# A nanobody against cysteine proteinase inhibitor 6

A tryptophan on a helix, next to strands bearing a phenylalanine and an isoleucine, marked our site on cysteine proteinase inhibitor 6 from Oryzeae, the rice tribe. Every structure and binding effect here was computed, not measured.

The target sequence: MAMTTRTLLLAAVCAAAALPRGWSPIKNIDDPHIQELGRWAITENNRVSPSDELTFHRVTGGEQQVVSGMNYRLEIEAASGGGDVTGSYGAVVFEQEWSNTRKLISFDKNHNF

The starting nanobody: QVQLVESGGGSAQPGGSLRLSCAVSGSISSIFQVGWFRQAPGKQRELVARIYSENDATNYADSVKGRFTISRDNGWNTVYLQSNSLKPEDSAVYYCNVLIMDEEEPVFRDYWGQGTQVTVSS

Computed backbone of the complex, before any changes:
């Protein structure tokens, strides 16, 4: 999956005055790339934490922030224990498509009582 | 906060060489990557070269492989782009970019220099 060069260039060129420096809501959460980022984050977390395997269900919300690439802060619905228990998870993913770089920065279960 | 200052641009003849420098100052202990980008008039900004702090791995645009070399000093205070066998197509403004892990949030931040002009005459 690749983010277009035009998107990365626009973000880099426009970072000065016209675009916010902070986080912006992801407008189309159902965009196939956004859902793929969430699925990838679950897969990557499962690779580094194999005892707590999760099954990806969907990305339910998130924010993005332009850097030399994109920071994503995703809200992910996923199931543990073979699909019996659904939970909400937060993931921070950095992506730089023009260099084929993607990094899971953090992954945590959201705490709800 | 990080500041970047490029230098070493200028004019060259075809086949010539220039060494670009990027002076990096500020809170640099968490650098993830440094890259050189370029933009010619009417063109999109493109990656030229990058170096990762973790293992010094490098990547180059196909158009500069074998001609350009990115390197850094031991402290990451200066990153270089040795640009050999220059062609008129290499004429552009060259920008330095740094990706740094933020100290407060688990995200990368980027910083850009103001650019240095490289002009290769015919």
């Amino acid at each position: 999956m690749a983010m277009t060069t035009r998107t990365l260039l626009l973000a880099a060129v426009c970072a000065a005055a016209a675009l916010p420096r902070g986080w912006s809501p992801i407008k189309n959460i159902d965009d196939p790339h956004i859902q793929e980022l969430g699925r990838w984050a679950i897969t990557e977390n499962n690779r580094v934490s194999p005892s707590d395997e999760l099954t990806f269900h969907r990305v339910t919300g998130g924010e993005q922030q332009v850097v030399s690439g994109m920071n994503y802060r995703l809200e992910i619905e996923a199931a543990s224990g073979g699909g019996d228990v659904t939970g909400s998870y937060g993931a921070v993913v950095f992506e730089q498509e023009w260099s084929n770089t993607r990094k899971l920065i953090s992954f945590d279960k959201n705490h709800n009582f | 906060q990080v500041q970047l200052v490029e230098s070493g641009g200028g004019s060259a003849q075809p086949g010539g060489s220039l060494r670009l420098s990027c002076a990096v100052s500020g809170s640099i202990s968490s650098i993830f990557q440094v890259g050189w980008f370029r933009q010619a008039p009417g063109k999109q900004r493109e990656l030229v070269a990058r170096i990762y702090s973790e293992n010094d791995a490098t990547n180059y645009a196909d158009s500069v492989k074998g001609r350009f070399t990115i390197s850094r000093d031991n402290g990451w205070n200066t990153v270089y782009l040795q640009s050999n066998s220059l062609k008129p197509e290499d004429s552009a403004v060259y920008y330095c970019n740094v990706l740094i892990m933020d100290e407060e949030e688990p995200v990368f931040r980027d910083y850009w220099g103001q650019g240095t002009q490289v002009t290769v005459s015919s």

Numbering ran sequentially along each chain, not by an antibody scheme. At the start, the binder's framework residue L47 rested on that tryptophan, W98, while CDR3 covered the target's F94, I105 and the loop at S68. Each mutant was built from and compared with the incumbent, the best design so far.

## L99V and I100L

Computed binding went down with L99V and I100L in CDR3. Binder L99 had leaned on target F94, whereas I100 had no lasting partner. The mutant could not be placed reliably, so we can only infer that valine may have been too short to reach the ring.

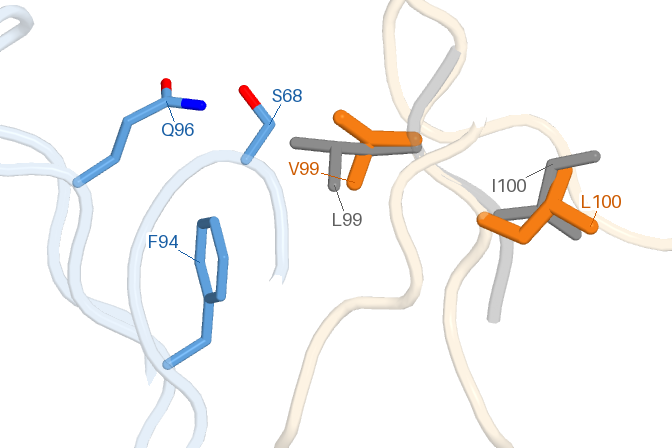
L99V and I100L overlaid on the incumbent's pose, with old side chains gray, new ones orange, and target S68, F94 and Q96 blue. Only one of the repeated predictions is pictured each time, with dashes for its possible hydrogen bonds; the description keeps to bonds found in a majority of the models.

## L99G and M101L

The CDR3 pair L99G and M101L ranked worse. Glycine removed the side chain facing target F94, and leucine put a branch where flexible methionine had met target I105. Either could have cost hydrophobic contact, but no dependable pose emerged.

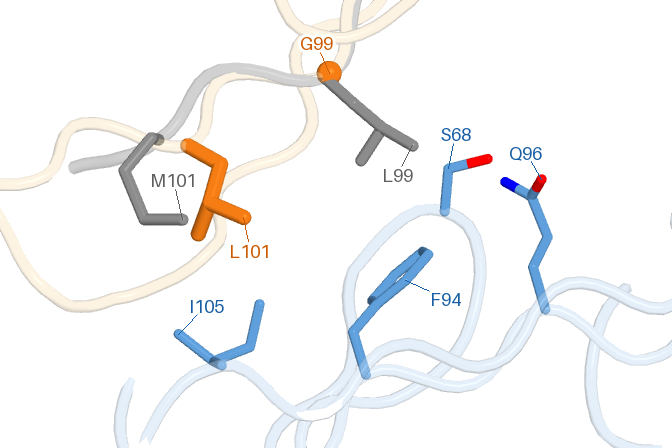
L99G and M101L overlaid near target S68, F94, Q96 and I105.

## V107Y and R109K

Together, V107Y and R109K were computed to be unfavorable. In CDR3, V107 had sat against target W23, and R109 had only grazed target V67. Tyrosine may have been too bulky there, though the mutant's placement was uncertain.

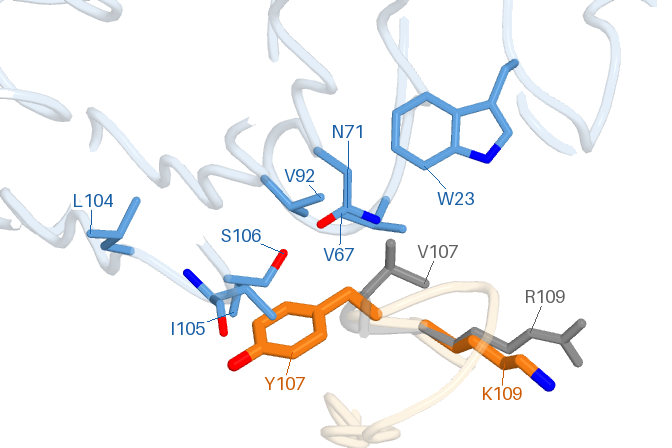
V107Y and R109K overlaid near target W23, V67, N71 and I105.

## L99S and P106W

L99S with P106W was expected to reduce affinity. Serine offered a small polar group where leucine had covered target F94, and tryptophan replaced a proline that met target S106 and perhaps stiffened CDR3. Without a trustworthy pose, both explanations stayed tentative.

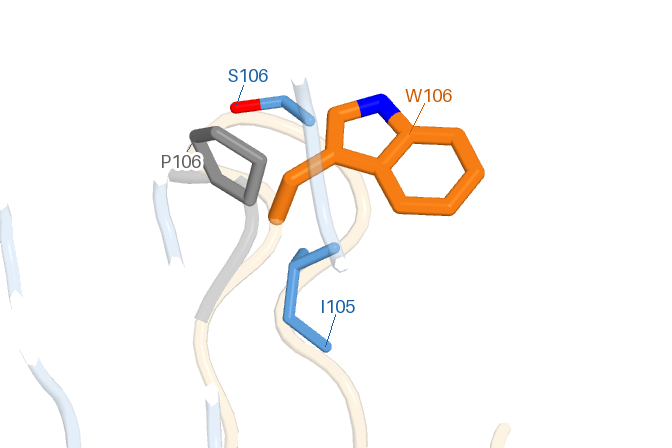
P106W overlaid near target I105 and S106.

## N97H and D110G

The mutant carrying N97H and D110G ranked worse. Both original CDR3 residues had hydrogen-bonded to target S68, with D110 also touching target V67. No clear binding mode remained, plausibly because this polar attachment was disturbed.

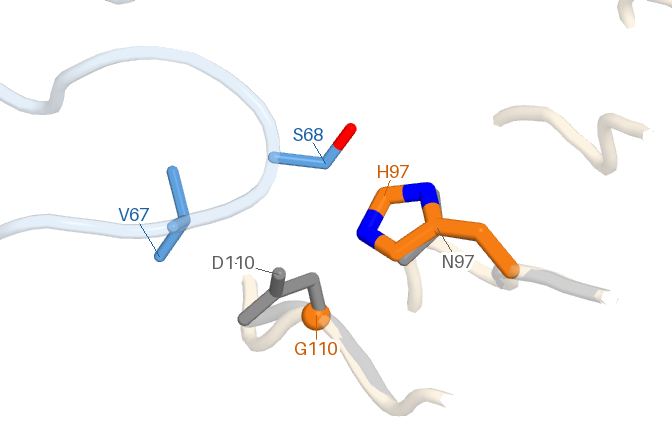
D110G and N97H overlaid near target V67 and S68.

## R50K, Y52R and F108W

With R50K, Y52R and F108W, computed binding went down. CDR2 residues R50 and Y52 had hydrogen-bonded to target T101, while F108 in CDR3 had nestled among target F94, K103 and I105. Two contact regions changed at once, and the doubtful pose could not separate their effects.

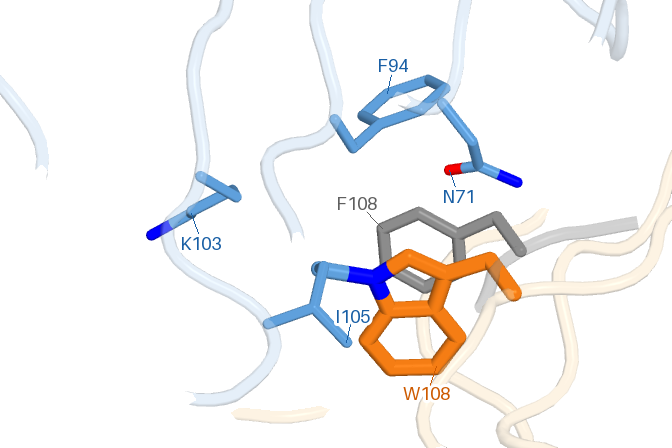
F108W with target N71, F94, K103 and I105.

## Q33M, P106E and F108L

Q33M, P106E and F108L were computed to be unfavorable as a set. Q33 in CDR1 had brushed target Q96, and P106 had met target S106. Losing the binder's F108 ring beside target F94 was a plausible cost, but no reliable complex confirmed it.

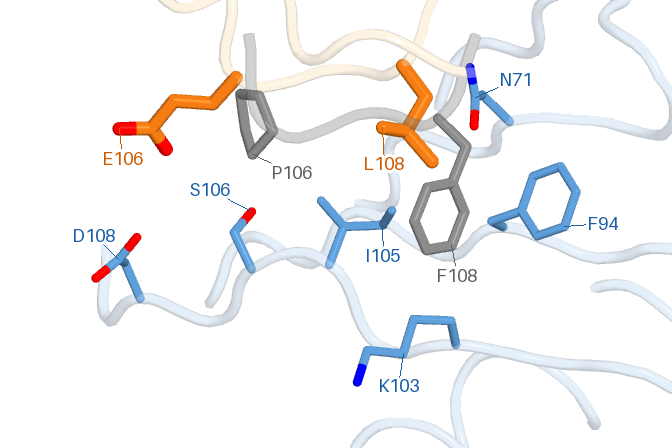
F108L and P106E with target N71, F94, K103, I105 and S106.

## V107I and D110S

Combining V107I and D110S gave a design that ranked worse. Isoleucine added bulk at the CDR3 contact with target W23, and serine removed the carboxylate near target S68. The pose was unresolved, although a second setback involving binder D110 hinted that it mattered.

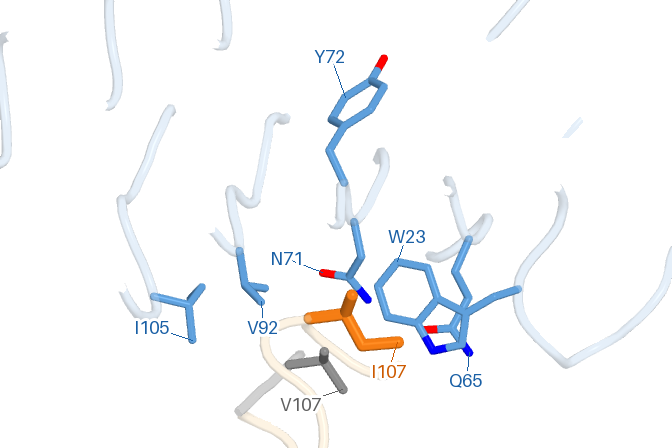
V107I overlaid near target W23, Q65, N71 and V92.

## F32E, L99V and R109P

F32E, L99V and R109P were expected to reduce affinity. F32 in CDR1 had lain against target K103, which glutamate might have attracted. Perhaps a shorter side chain at target F94 or a proline in CDR3 outweighed that; the mutant found no convincing position.

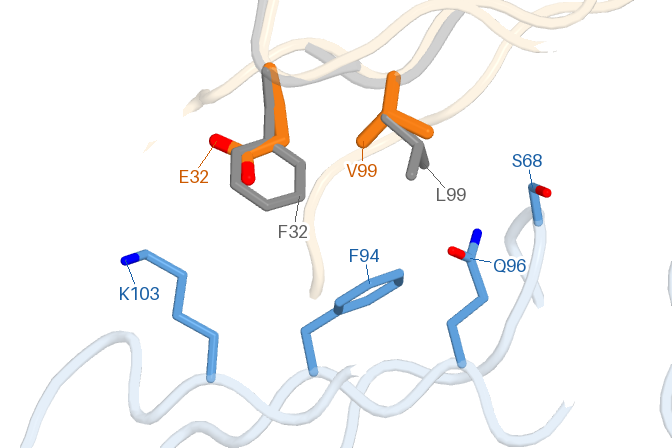
L99V and F32E overlaid near target S68, F94, Q96 and K103.

## F32L, R50Q and L99I

Computed binding went up with F32L, R50Q and L99I, and this mutant became the incumbent. In CDR1, L32 reached target F94 as well as K103. In CDR3, I99 kept target F94 and added S68. In CDR2, Q50 traded a hydrogen bond to target T101 for bonds to Q96 and W98, and the unchanged E54 gained a salt bridge to target K103.

Aliphatic side chains seemed to suit the target's phenylalanine, and an amide its polar neighbors, but no single substitution could take the credit.

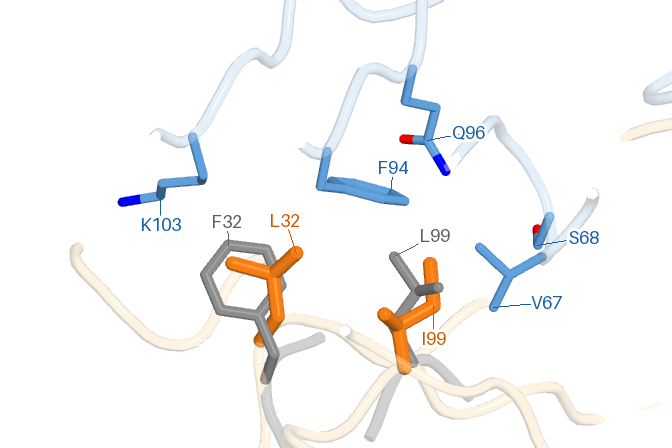
L99I and F32L with target V67, S68, F94, Q96 and K103.

## A57K and R109L

A57K with R109L ranked far worse. A57 in CDR2 had no persistent partner, and R109 in CDR3 had only skimmed target Q65 and V67. The mutant lacked a credible pose, and those slight contacts did not explain the drop.

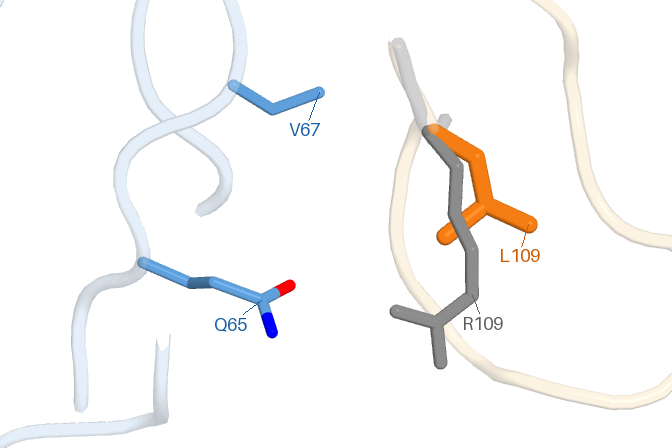
R109L overlaid near target Q65 and V67.

## Y52S and R109L

Y52S with R109L was expected to enhance affinity, and both were carried forward. Serine gave up the tyrosine's hydrogen bonds to target Q96, S99 and T101, while L109 merely grazed target V67. However, binder N59 gained a hydrogen bond to the backbone of target W98, so perhaps a smaller residue let CDR2 settle differently.

Since R109L was tolerated here, suspicion for the previous result fell on A57K, although neither was tested alone.

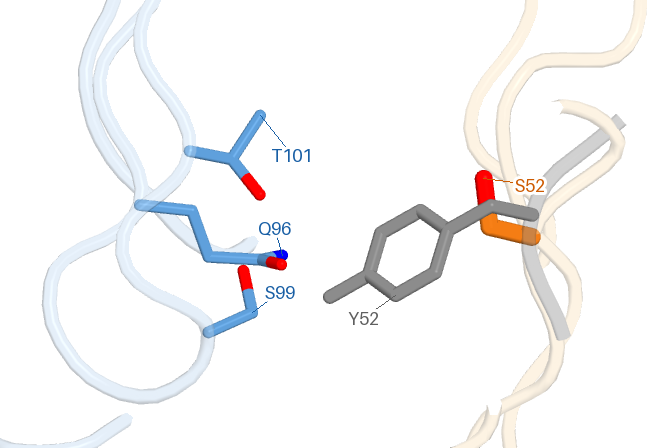
Y52S with target Q96, S99 and T101.

## Q33Y and P106E

The Q33Y and P106E mutant ranked better and became the incumbent. In CDR1, Q33 had by now hydrogen-bonded to target Q96. Tyrosine instead lay against target Q96 and T101 and bonded to S99 and T101, the patch that binder Y52 had vacated. In CDR3, E106 left target S106 and only brushed V92 and I105. Binder N59 and V107 also gained contacts with target S99 and N71, respectively.

A ring tipped with a hydroxyl looked well suited to that patch, though its contribution was not isolated.

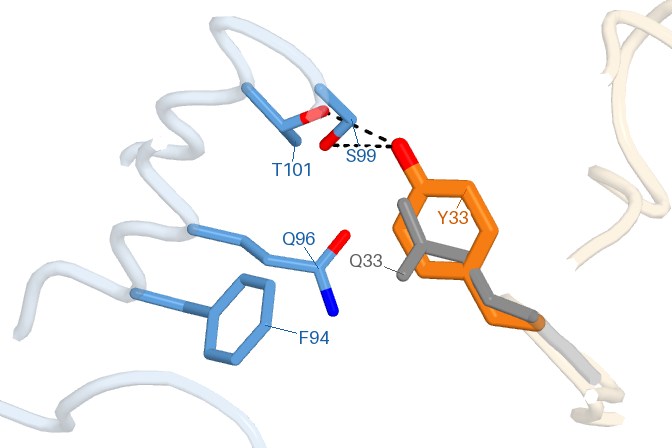
Q33Y with target F94, Q96, S99 and T101.

## F108Y and D110I

Computed binding went down sharply with F108Y and D110I. Tyrosine added a hydroxyl where F108 had fitted among target F94, K103 and I105. Isoleucine could not reproduce the salt bridge that D110 now made to target R21, or its side-chain hydrogen bonding at S68. Either CDR3 change might explain why no secure pose survived.

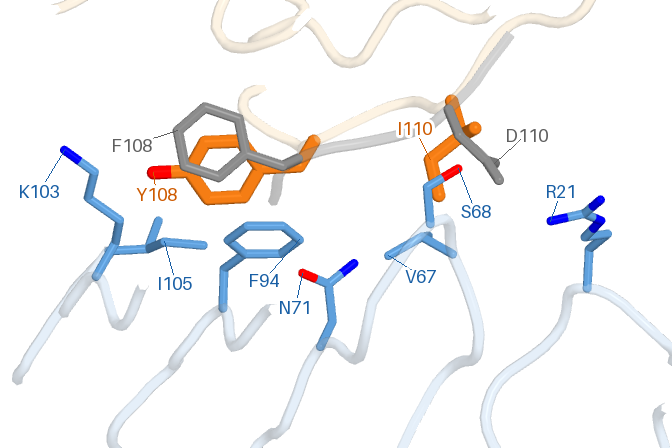
F108Y and D110I overlaid near target R21, S68, F94, K103 and I105.

## N59L and I99F

N59L and I99F were computed to be strongly unfavorable. In CDR2, L59 touched target W98 and S99 but lost the hydrogen bond to the W98 backbone. In CDR3, F99 kept target F94 while exchanging S68 for V67. The missing bond, an oversized ring, or both may have been responsible.

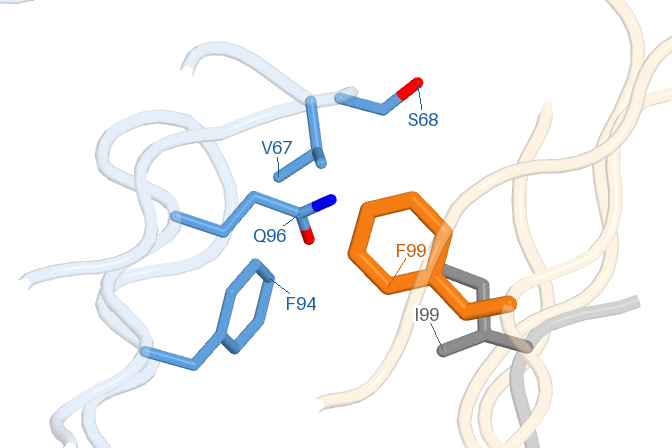
I99F with target V67, S68, F94 and Q96.

## L32Q, Y33R and M101F

L32Q, Y33R and M101F were expected to reduce affinity greatly. In CDR1, Q32 lost target F94 and scarcely reached K103, while R33 lost the tyrosine's hydrogen bonds and only skimmed target Q96. In CDR3, F101 still met target I105, but D110 lost its salt bridge to target R21. The contacts pointed toward CDR1 without clearing M101F.

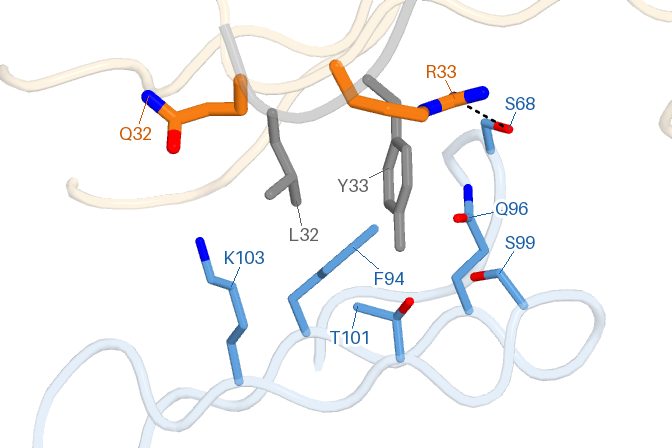
Y33R and L32Q with target F94, Q96, S99, T101 and K103.

## F32L, Q33Y, R50Q, Y52S, L99I, P106E and R109L together

The best design carried these seven substitutions and ranked far better than the start, with moderate confidence in its predicted interface.

Its sequence: QVQLVESGGGSAQPGGSLRLSCAVSGSISSILYVGWFRQAPGKQRELVAQISSENDATNYADSVKGRFTISRDNGWNTVYLQSNSLKPEDSAVYYCNVIIMDEEEEVFLDYWGQGTQVTVSS

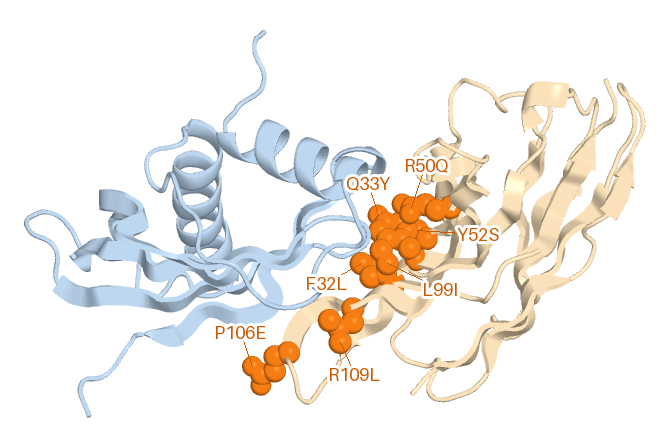
The final complex, with the target pale blue, the binder pale orange, and side chains that differ from the start as orange spheres.

So what did this target want? Around target F94, the predictions favored fitted hydrophobic side chains: binder L32, I99 and F108, flanked by M101 on target I105 and V107 on target W23. At target W98, they favored framework F37 and L47 for hydrophobic contact, with the amides Q50 and N59 for hydrogen bonds. Target S99 and T101 suited a tyrosine at binder position 33, alongside a small residue at 52. Binder N97 and D110 held target S68, while the acidic D110 and E54 paired with target R21 and K103, respectively.

The predictions disfavored mutants with small or aromatic residues at binder position 99, polar residues at 32, arginine at 33, or replacements for N59, F108 or D110. Because substitutions always came in groups, each of these preferences remained an inference.